How does a binder grip a surface that is greasy, polar and charged all at once? This site on bacterial elongation factor P consists mostly of β-strands, where tyrosines, isoleucines and methionines lie among acidic side chains and exposed backbone groups. Covering the nonpolar parts releases water favorably, but every polar group buried along the way needs a new partner.

The target sequence is: MISTNEFRNGWVIEVDGELASIVSFQHVKPGKGGAFVRTKLRFLASGATVDRTFRAGEKFPRATTESKTMQFIYQDGDDLMLMDKETYEQIAVPSSAVENIDLLAPNTDVQVLFIRGEPFSVELPTFVELLVVRTDPGVKGDTVSNVTKPAELETGATVNVPLFVNEGDRLKIDTRTREYSTRV

The starting binder, a 122-residue nanobody, is: QWQLVESGGGLVQAGGSLRLSCTASGFTSEILGFGWYRQTAGNEREWVAFISRRGTTNYADSVKGRFTISRDNAKNTVYLQMNSLKPEDTAVYYCAANERSESGRVVTIRYWGQGTPVTVSS

The predicted pose of the binder on its target:
């Protein structure tokens, strides 16, 4: 249990049975009435950001959080098997918990957020390096074109690439936007 | 009580081959997959290879292309075929298995007993 006097940005608290992170807060002491705390909360399940006002000294359960780097080993049906690189313990998370999972190659490190000891979310690295397994042959000398073509990557994903890209090229791909960044 | 028994280690010259095996017995639930690990003197154990119940494999970068993991589900046995061995492959090799607990969580079961020693001479 923590009170509004103990609030820190980034802490996760339980509000009305739901987990929310504290984005910001402001203590207010009006000339009349009791002190209160204007708080901006981001609810973790919905992603919604909501303004809430609490009485000064109101108490909330705090949820412990931990972030770990884990290694993706393999997918077994709907389960992604992630391995702790220090203990070699493996956990299973549902593949639906990972956006752009088709950009995730085996042995890639991912960040796992645990809330109260349970895996809550999985974040891919911002960039991944992936091999092109199929695309139309490259066009030499086409350096200023806005034209792109599809390229199939070793993970099964298709991304748009410049026309000069060939099969066998390794690409740096932004996992948030799915955009080609550069050849490596 | 369940057991994992490794065998097949020995002394081999660089460039040679060995095949390790590990037999699981006494498991009360489905074995989801097998892994091989190795430990050199004075170092922590490192992961070498893994195979899922459906035959999907993955390898540490240091052994890709040289080692092949396989399994015989009827015998609850996993194999590690080690080719083109190098002196740096010298280690005690251990196997491990994953199973799903009654709660539905995946549990990696490892016993770091004696293992099977492999020595690769130059």
């Amino acid at each position: 249990m923590i009170s509004t006097n103990e609030f820190r940005n980034g802490w996760v608290i339980e509000v009305d049975g739901e987990l929310a992170s504290i984005v910001s807060f402001q203590h207010v002491k009006p000339g009349k009435g009791g002190a209160f705390v204007r708080t901006k909360l981001r609810f973790l399940a919905s992603g919604a950001t909501v303004d809430r006002t609490f009485r000064a000294g109101e108490k909330f359960p705090r949820a412990t959080t931990e972030s770990k780097t884990m290694q993706f080993i393999y997918q077994d049906g709907d389960d992604l098997m992630l391995m702790d690189k220090e203990t070699y313990e493996q956990i299973a998370v549902p593949s639906s918990a990972v956006e752009n999972i088709d950009l995730l190659a085996p042995n890639t490190d991912v960040q796992v957020l645990f809330i109260r000891g349970e895996p809550f979310s999985v974040e891919l690295p911002t960039f991944v390096e992936l091999l092109v397994v199929r695309t139309d042959p490259g066009v030499k000398g086409d350096t200023v074109s806005n034209v792109t073509k599809p390229a199939e990557l070793e993970t099964g994903a298709t991304v748009n690439v410049p026309l000069f890209v060939n099969e066998g090229d390794r690409l740096k791909i932004d996992t948030r936007t799915r955009e080609y960044s550069t050849r490596v | 009580q369940w057991q994992l028994v490794e065998s097949g280690g020995g002394l081999v010259q660089a460039g040679g081959s060995l095949r390790l095996s590990c037999t699981a017995s006494g498991f009360t639930s489905e074995i989801l997959g097998f892994g091989w690990y190795r430990q050199t003197a004075g170092n922590e154990r490192e992961w070498v290879a893994f195979i899922s119940r459906r035959g999907t494999t993955n390898y540490a970068d240091s052994v890709k292309g040289r080692f092949t993991i396989s399994r015989d589900n009827a015998k609850n046995t996993v194999y590690l075929q080690m080719n083109s061995l190098k002196p740096e492959d010298t280690a005690v090799y251990y196997c491990a298995a994953n199973e799903r607990s009654e709660s539905g969580r995946v549990v990696t079961i490892r016993y770091w007993g004696q293992g099977t020693p492999v020595t690769v001479s130059s």

Residues are numbered sequentially along each chain, not by an antibody scheme. Every mutation is in the binder, whose variable loops are CDR1, CDR2 and CDR3. Each candidate is built on, and compared with, the best design so far, called the template. All structures are computed models, and the binding effects are predicted from them rather than measured.

Problem: Asn58 in CDR2 hydrogen-bonds to target Asn107 and to the backbone of target Ile73. Does Asn58→Gly reduce the binder's predicted hold?

Solution: Yes, the predicted hold is reduced, and the candidate has no reliable placement on the target. The likely cost is the missing amide, which can both donate and accept hydrogen bonds.

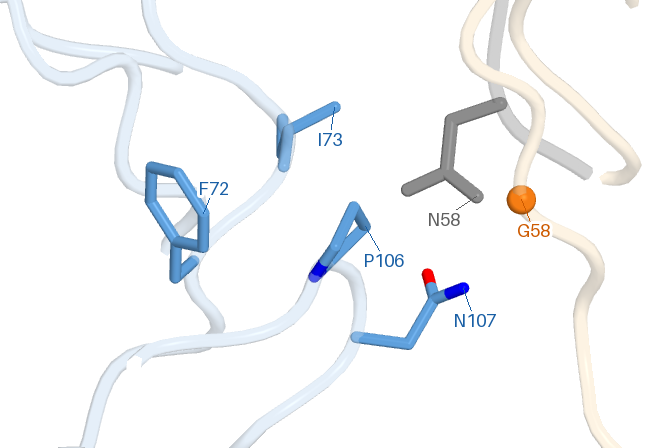
Asn58→Gly near target Ile73 and Asn107, with the old side chain gray, the new residue orange and target residues blue. Here and below, any dashes link polar atoms that lie close in one sampled model; the text goes by what most predictions agree on, which may be fewer bonds.

Problem: Arg105 in CDR3 forms a salt bridge with target Glu118. How does Arg105→Gly alter the interaction?

Solution: The computed interaction is greatly diminished, and the bound arrangement is uncertain. Glycine removes the charge, but it also frees the backbone, so a floppier CDR3 may be responsible.

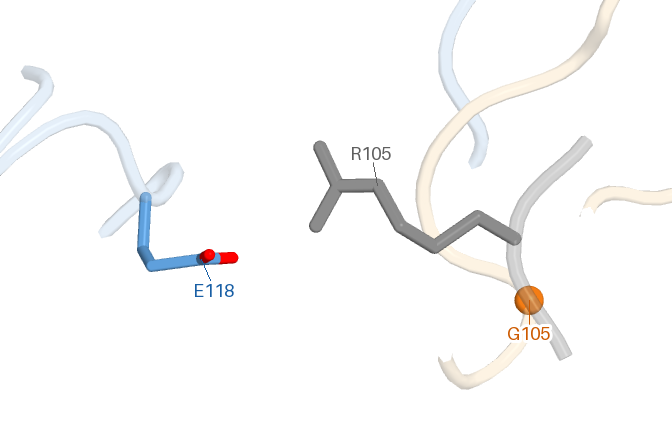
Arg105→Gly beside target Glu118, with the candidate overlaid on the template's pose.

Problem: Binder Asn58 links target Asn107 and the target's Ile73 backbone. Good or bad for binding: Asn58→Thr?

Solution: Bad, the prediction says, and no trustworthy pose emerges. Threonine is polar too, but its short, branched side chain probably cannot reproduce the reach and geometry of the amide.

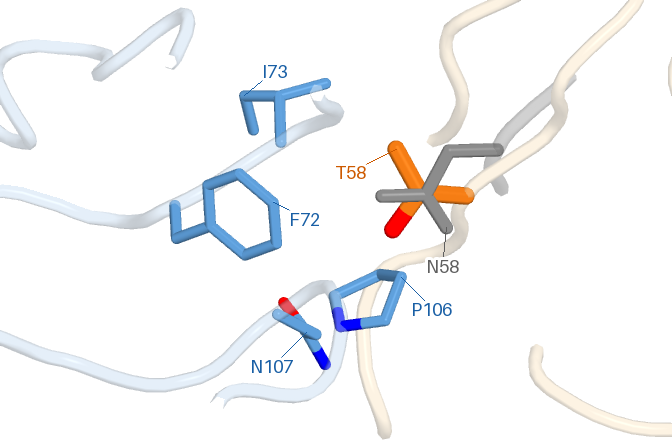
Asn58→Thr with target Phe72, Ile73, Pro106 and Asn107.

Problem: Ser29 in CDR1 makes no lasting contact with the target. Would the Ser29→Phe candidate bind better or worse than the template?

Solution: It is predicted to bind better, and it becomes the template. Phe29 has no consistent target partner either. Elsewhere, binder Arg100 gains a salt bridge to target Asp76 as binder Arg53 loses one, binder Val106 settles against target Glu89, and binder Phe50 leaves target Ile73. The ring may steady the binder's loops from within, but no direct contact explains the gain.

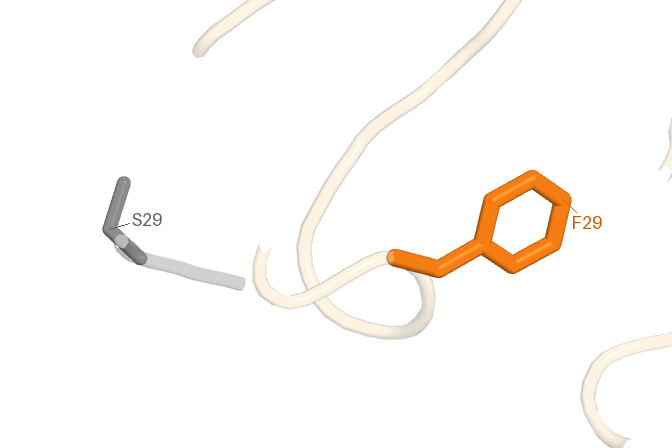
Ser29→Phe, with the previous binder overlaid on the new pose.

Problem: Arg54 in CDR2 only grazes target Asp76, while Val106 in CDR3 rests against target Glu89. Does Arg54→Phe/Val106→Glu loosen the hold?

Solution: Yes, the modelled hold is far weaker. Phe54 lies against target Tyr74 and Asp76, and Glu106 just brushes target Gln90. Binder Phe50 and Arg53 recover their earlier contacts, but hydrogen bonds to target Tyr88 and Asn107 disappear. Removing a positive charge and adding a negative one plausibly suits this acidic surface poorly, though neither mutation can be blamed alone.

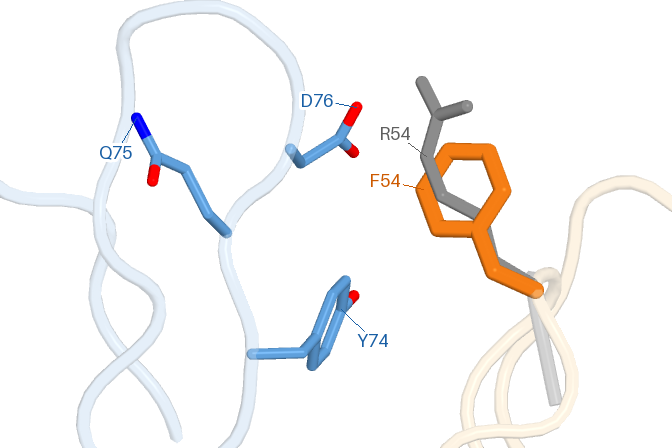
Arg54→Phe near target Tyr74 and Asp76, with the template overlaid on the new pose.

Problem: In CDR3, Val107 leans on target Gln90 and pairs with it backbone to backbone, while Ile109 sits against target Tyr88. How does Val107→Ile/Ile109→Tyr alter the interaction?

Solution: The predicted interaction is sharply diminished. Binder Ile107 keeps valine's contacts and also reaches target Met81. Binder Tyr109 gives up target Tyr88 to touch and hydrogen-bond to target Gln90. Added contacts need not mean a better fit, although this pair cannot show which mutation does the harm.

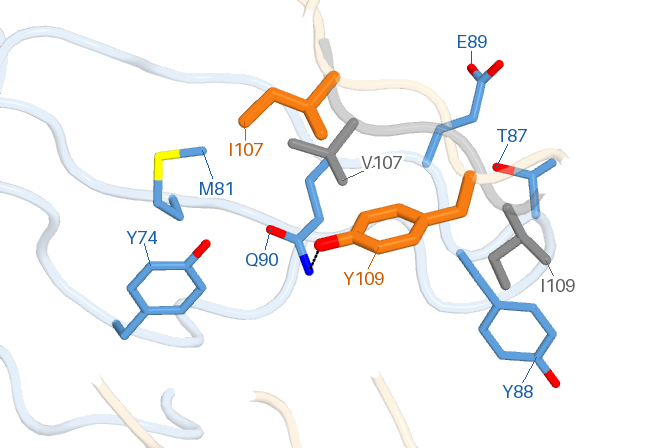
Val107→Ile/Ile109→Tyr among target Met81, Tyr88 and Gln90.

Problem: The template's Ile109 lies against the ring of target Tyr88. Good or bad for binding: Ile109→Phe?

Solution: Very bad, as computed. Phe109 rests on target Gln90 instead, and contacts gained by binder Trp47, Phe50 and Arg53 do not compensate. A broad, rigid ring seems a poor substitute for a compact, branched hydrocarbon here.

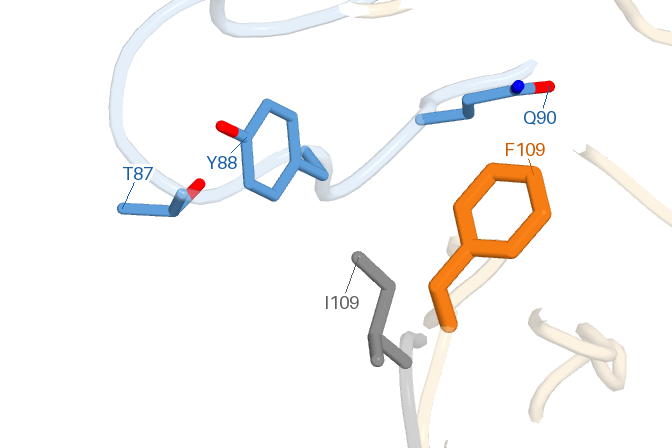
Ile109→Phe with target Thr87, Tyr88 and Gln90.

Problem: Ile109→Tyr now comes alone, replacing that same neighbor of target Tyr88. Would this candidate bind better or worse than the template?

Solution: It is expected to bind far worse. Tyr109 finds no stable target contact, and binder Val106 parts from target Glu89. The tyrosine is therefore enough to cause a large predicted loss without Val107→Ile, probably through the same mismatch of shape as phenylalanine.

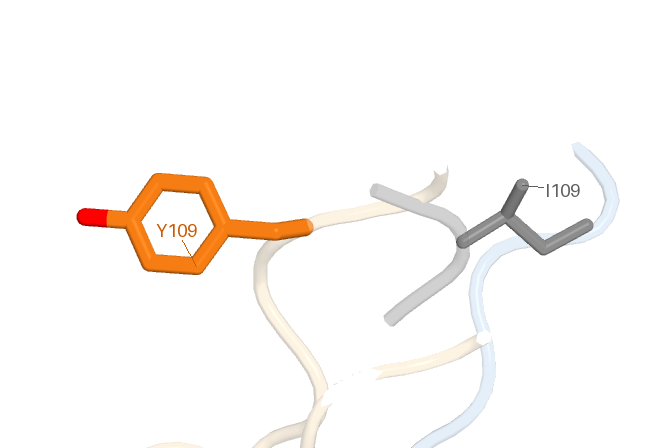
Ile109→Tyr, with the template overlaid on the new pose.

Problem: Ser52 in CDR2 nestles against target Tyr74. Does Ser52→Phe reduce the hold?

Solution: Yes, the predicted hold falls steeply, and the model cannot place the binder with confidence. Aromatic rings can stack favorably, but only with room to do so, and a space that fits serine may be too tight.

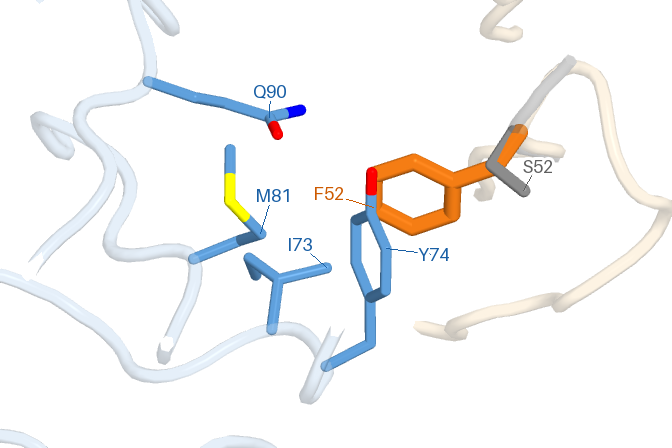
Ser52→Phe near target Ile73, Tyr74, Met81 and Gln90, with the candidate overlaid on the template's pose.

Problem: Gly104 in CDR3 makes only glancing contact with target Ala92. How does Gly104→Trp alter the interaction?

Solution: The modelled interaction is diminished. Trp104 merely skims target Asp79, and binder Val106 loses its contact with target Glu89. The large ring apparently finds little to cover, and it may disturb a loop shape that glycine adopts easily.

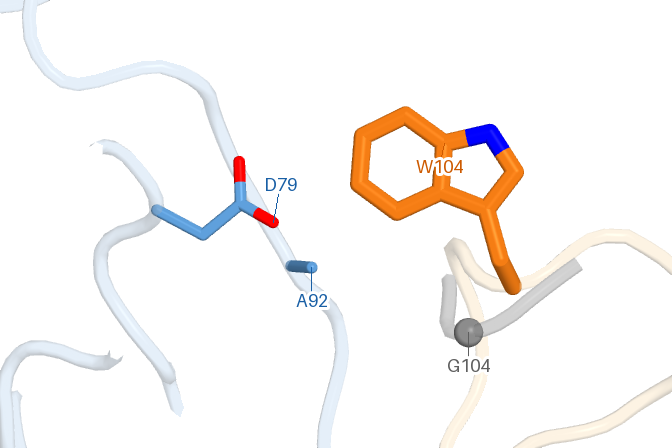
Gly104→Trp with target Asp79 and Ala92.

Problem: In the current template, the backbone of Arg105 hydrogen-bonds to the backbone of target Ala92. Good or bad for binding: Arg105→Ile?

Solution: Neither: predicted binding is about the same, and the template stays. Ile105 keeps the backbone bond, though binder Val106 slips off target Glu89. This suggests that backbone geometry matters more than positive charge at position 105, since isoleucine is comfortable in an extended strand.

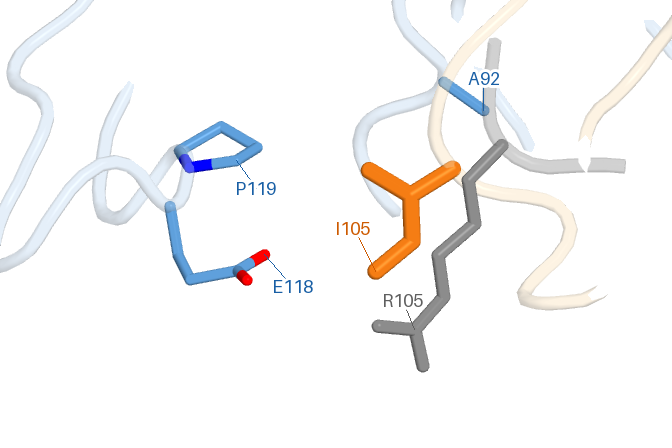
Arg105→Ile with target Ala92, Glu118 and Pro119.

Problem: Binder Phe50 covers target Tyr74 and Gln90, while binder Asn58 hydrogen-bonds to target Ile73 and Asn107. Would Phe50→Lys/Asn58→Leu bind better or worse than the template?

Solution: Far worse, by prediction, and the binder shifts on the target. Both new side chains meet target Tyr74, and Lys50 forms a salt bridge with target Asp76. The binder's framework is rearranged too: Tyr37 leaves target Tyr88, Arg45 loses its backbone hydrogen bond to that residue, and Trp47 leaves target Met83. The replacement contacts apparently cannot repay these losses, and each mutation's share is unknown.

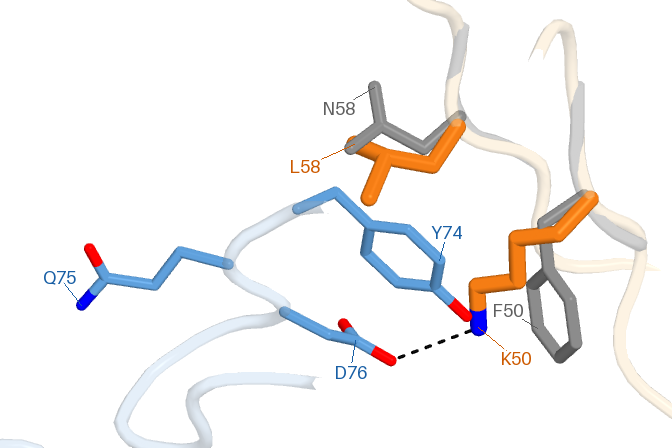
Phe50→Lys/Asn58→Leu near target Tyr74 and Asp76, with the template overlaid on the new pose.

Problem: Binder Arg105 and Val107 pair through their backbones with target Ala92 and Gln90, respectively. Does Arg105→Gly/Val107→Ile weaken the hold?

Solution: Yes, the computed hold is reduced. Both backbone bonds survive, and binder Ile107 adds a contact with target Met81, so the contacts do not explain the drop. Extra flexibility from glycine would fit the earlier Arg105→Gly result, but Val107→Ile may also contribute.

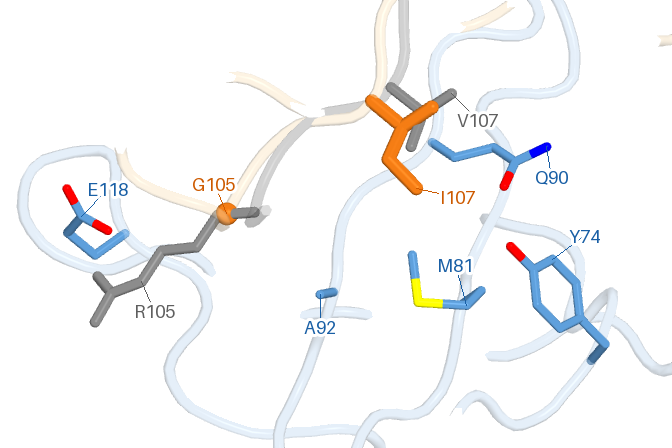
Arg105→Gly/Val107→Ile with target Met81, Gln90, Ala92 and Glu118.

Problem: Arg100 in CDR3 forms a salt bridge with target Asp76 and lies along target Met81, while binder Arg105 pairs with the backbone of target Ala92. How does Arg100→Glu/Arg105→Ser alter the interaction?

Solution: The predicted interaction is greatly diminished, with no dependable pose to inspect. Repulsion between binder Glu100 and target Asp76 is a reasonable suspect, although its effect cannot be separated from the serine's.

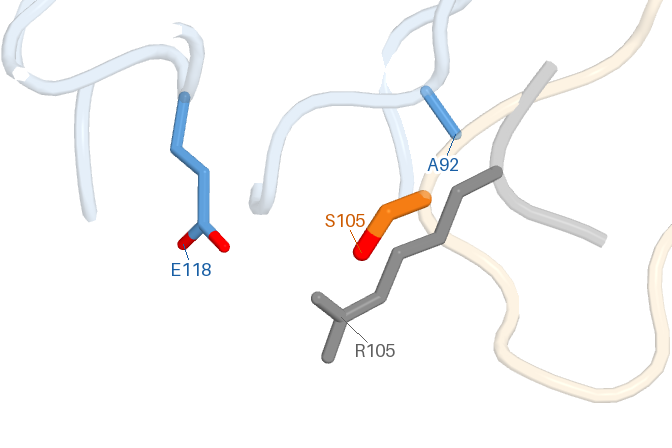
Arg105→Ser with target Ala92 and Glu118.

Problem: Gly33 in CDR1 has no regular partner on the target. Good or bad for binding: Gly33→Asp?

Solution: Good, according to the prediction, so Asp33 joins Phe29 in the template. Asp33 only brushes target Tyr74, but binder Trp47 gains a backbone hydrogen bond to target Tyr88, binder Phe50 returns to target Ile73, and binder Arg53 regains its salt bridge with target Asp76. The benefit looks indirect, perhaps from better positioning of the neighboring CDR2. Even against an acidic target, an added negative charge has to be judged by where it sits.

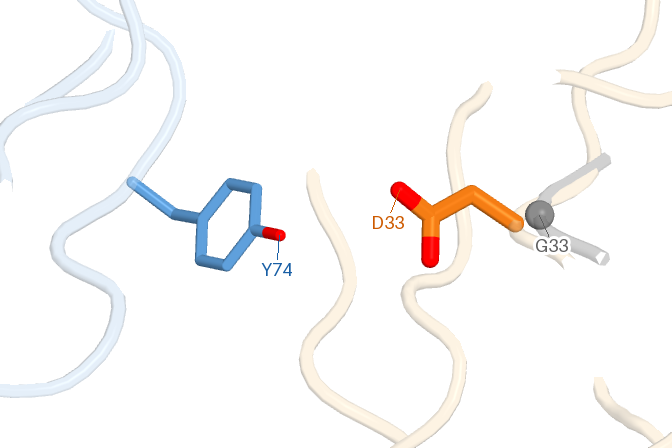
Gly33→Asp beside target Tyr74.

Problem: Binder Ser52 touches target Tyr74, and binder Arg105 retains its backbone bond to target Ala92. Would Ser52→Gly/Arg105→Lys bind better or worse than the template?

Solution: Worse, as modelled. Lys105 preserves the backbone bond, but Gly52 loses touch with the target, and binder Trp47 drops its hydrogen bond to target Tyr88. The missing serine contact is a plausible cause, though neither mutation is tested alone.

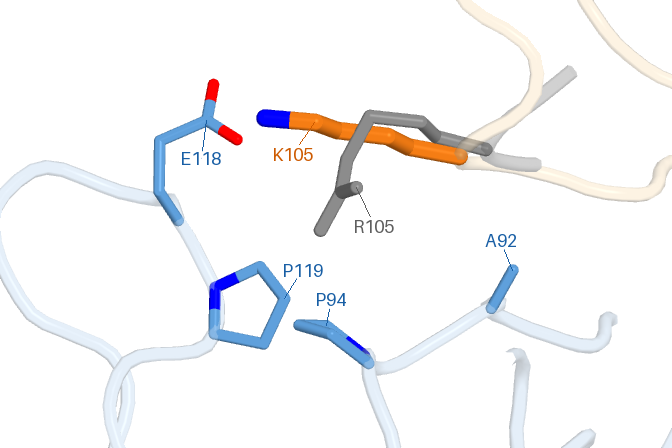
Arg105→Lys with target Ala92, Pro94, Glu118 and Pro119.

Problem: Tyr59 in CDR2 hydrogen-bonds through its backbone to target Asn107, and Asn98 in CDR3 lightly touches target Gln90. Does Tyr59→Leu/Asn98→Leu reduce the hold?

Solution: No, the predicted hold becomes firmer, and both mutations enter the template. Leu59 keeps the backbone bond, while Leu98 grazes target Tyr88 and Gln90. Binder Thr108 trades a hydrogen bond with target Glu89 for packing against it, binder Val106 leaves that residue, and binder Trp47 loses its bond to target Tyr88. A nonpolar Leu98 may suit the nearby aromatic ring, but the contacts give no clear explanation, and the credit belongs to the pair.

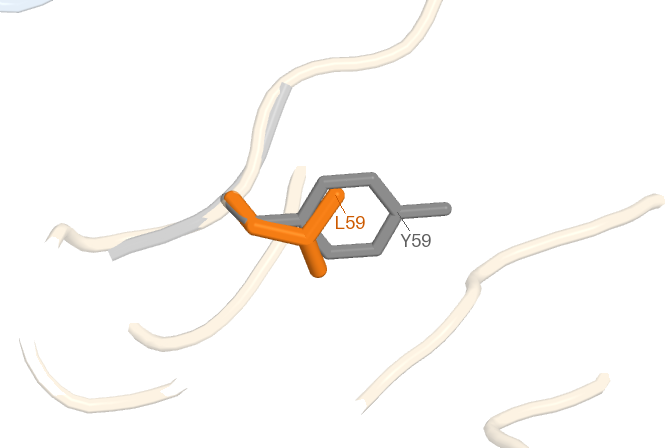
Tyr59→Leu in close-up.

Problem: Binder Ile109 now makes only faint contact with target Thr87, Tyr88 and Glu89. How does Ile109→Thr alter the interaction?

Solution: The computed interaction is greatly diminished, and Thr109 keeps no steady contact with the target. Threonine is branched like isoleucine, but smaller and polar. Such light contacts hardly explain so large a loss, so isoleucine may also support the shape of CDR3.

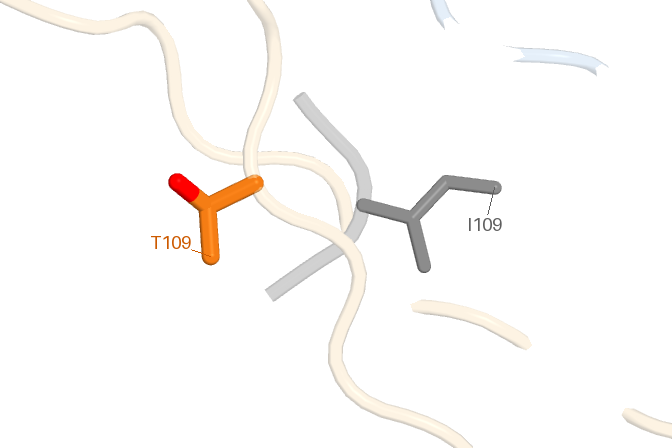
Ile109→Thr, with the template overlaid on the new pose.

The best design overall carries Ser29→Phe/Gly33→Asp/Tyr59→Leu/Asn98→Leu. It ranks far above the start in predicted binding, and its interface is modelled with confidence.

Its sequence is: QWQLVESGGGLVQAGGSLRLSCTASGFTFEILDFGWYRQTAGNEREWVAFISRRGTTNLADSVKGRFTISRDNAKNTVYLQMNSLKPEDTAVYYCAALERSESGRVVTIRYWGQGTPVTVSS

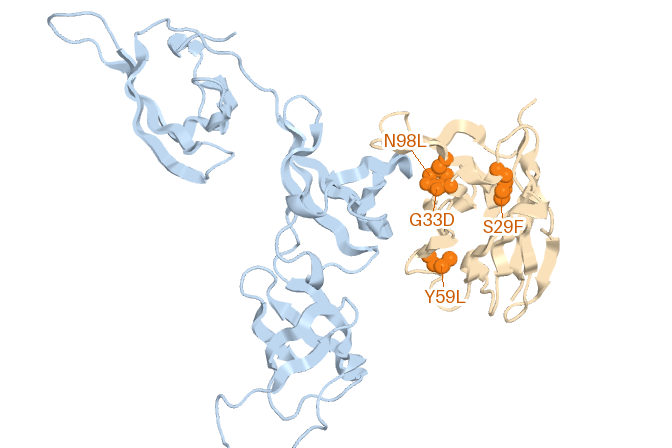
The whole final complex, with the target pale blue, the binder pale orange and side chains that differ from the start as orange spheres.

What does this target want from a binder? The predictions favor aromatic cover for its nonpolar patch: binder Tyr37, Trp47 and Phe50 together lie over target Ile73, Tyr74, Met83 and Tyr88. Beside them, they favor a small serine at binder position 52 and an asparagine at 58, whose amide suits target Asn107 and the target's Ile73 backbone. Binder Arg53, Arg54 and Arg100 supply positive charge around target Asp76.

Along CDR3, the models favor backbone pairing from binder positions 105 and 107 to target Ala92 and Gln90. Arginine and isoleucine serve about equally at 105, whereas 109 prefers isoleucine to every replacement tried. Binder Phe29, Asp33 and the Leu59/Leu98 pair are favored despite little side-chain contact with the target, probably because they help shape the binding surface.

The predictions argue against bulky rings at binder positions 52, 104 and 109, against glycine at 58 or 105, and against threonine at 58 or 109. More tentatively, since the evidence comes from paired mutations, they also discourage giving up Phe50 or the arginines that face target Asp76.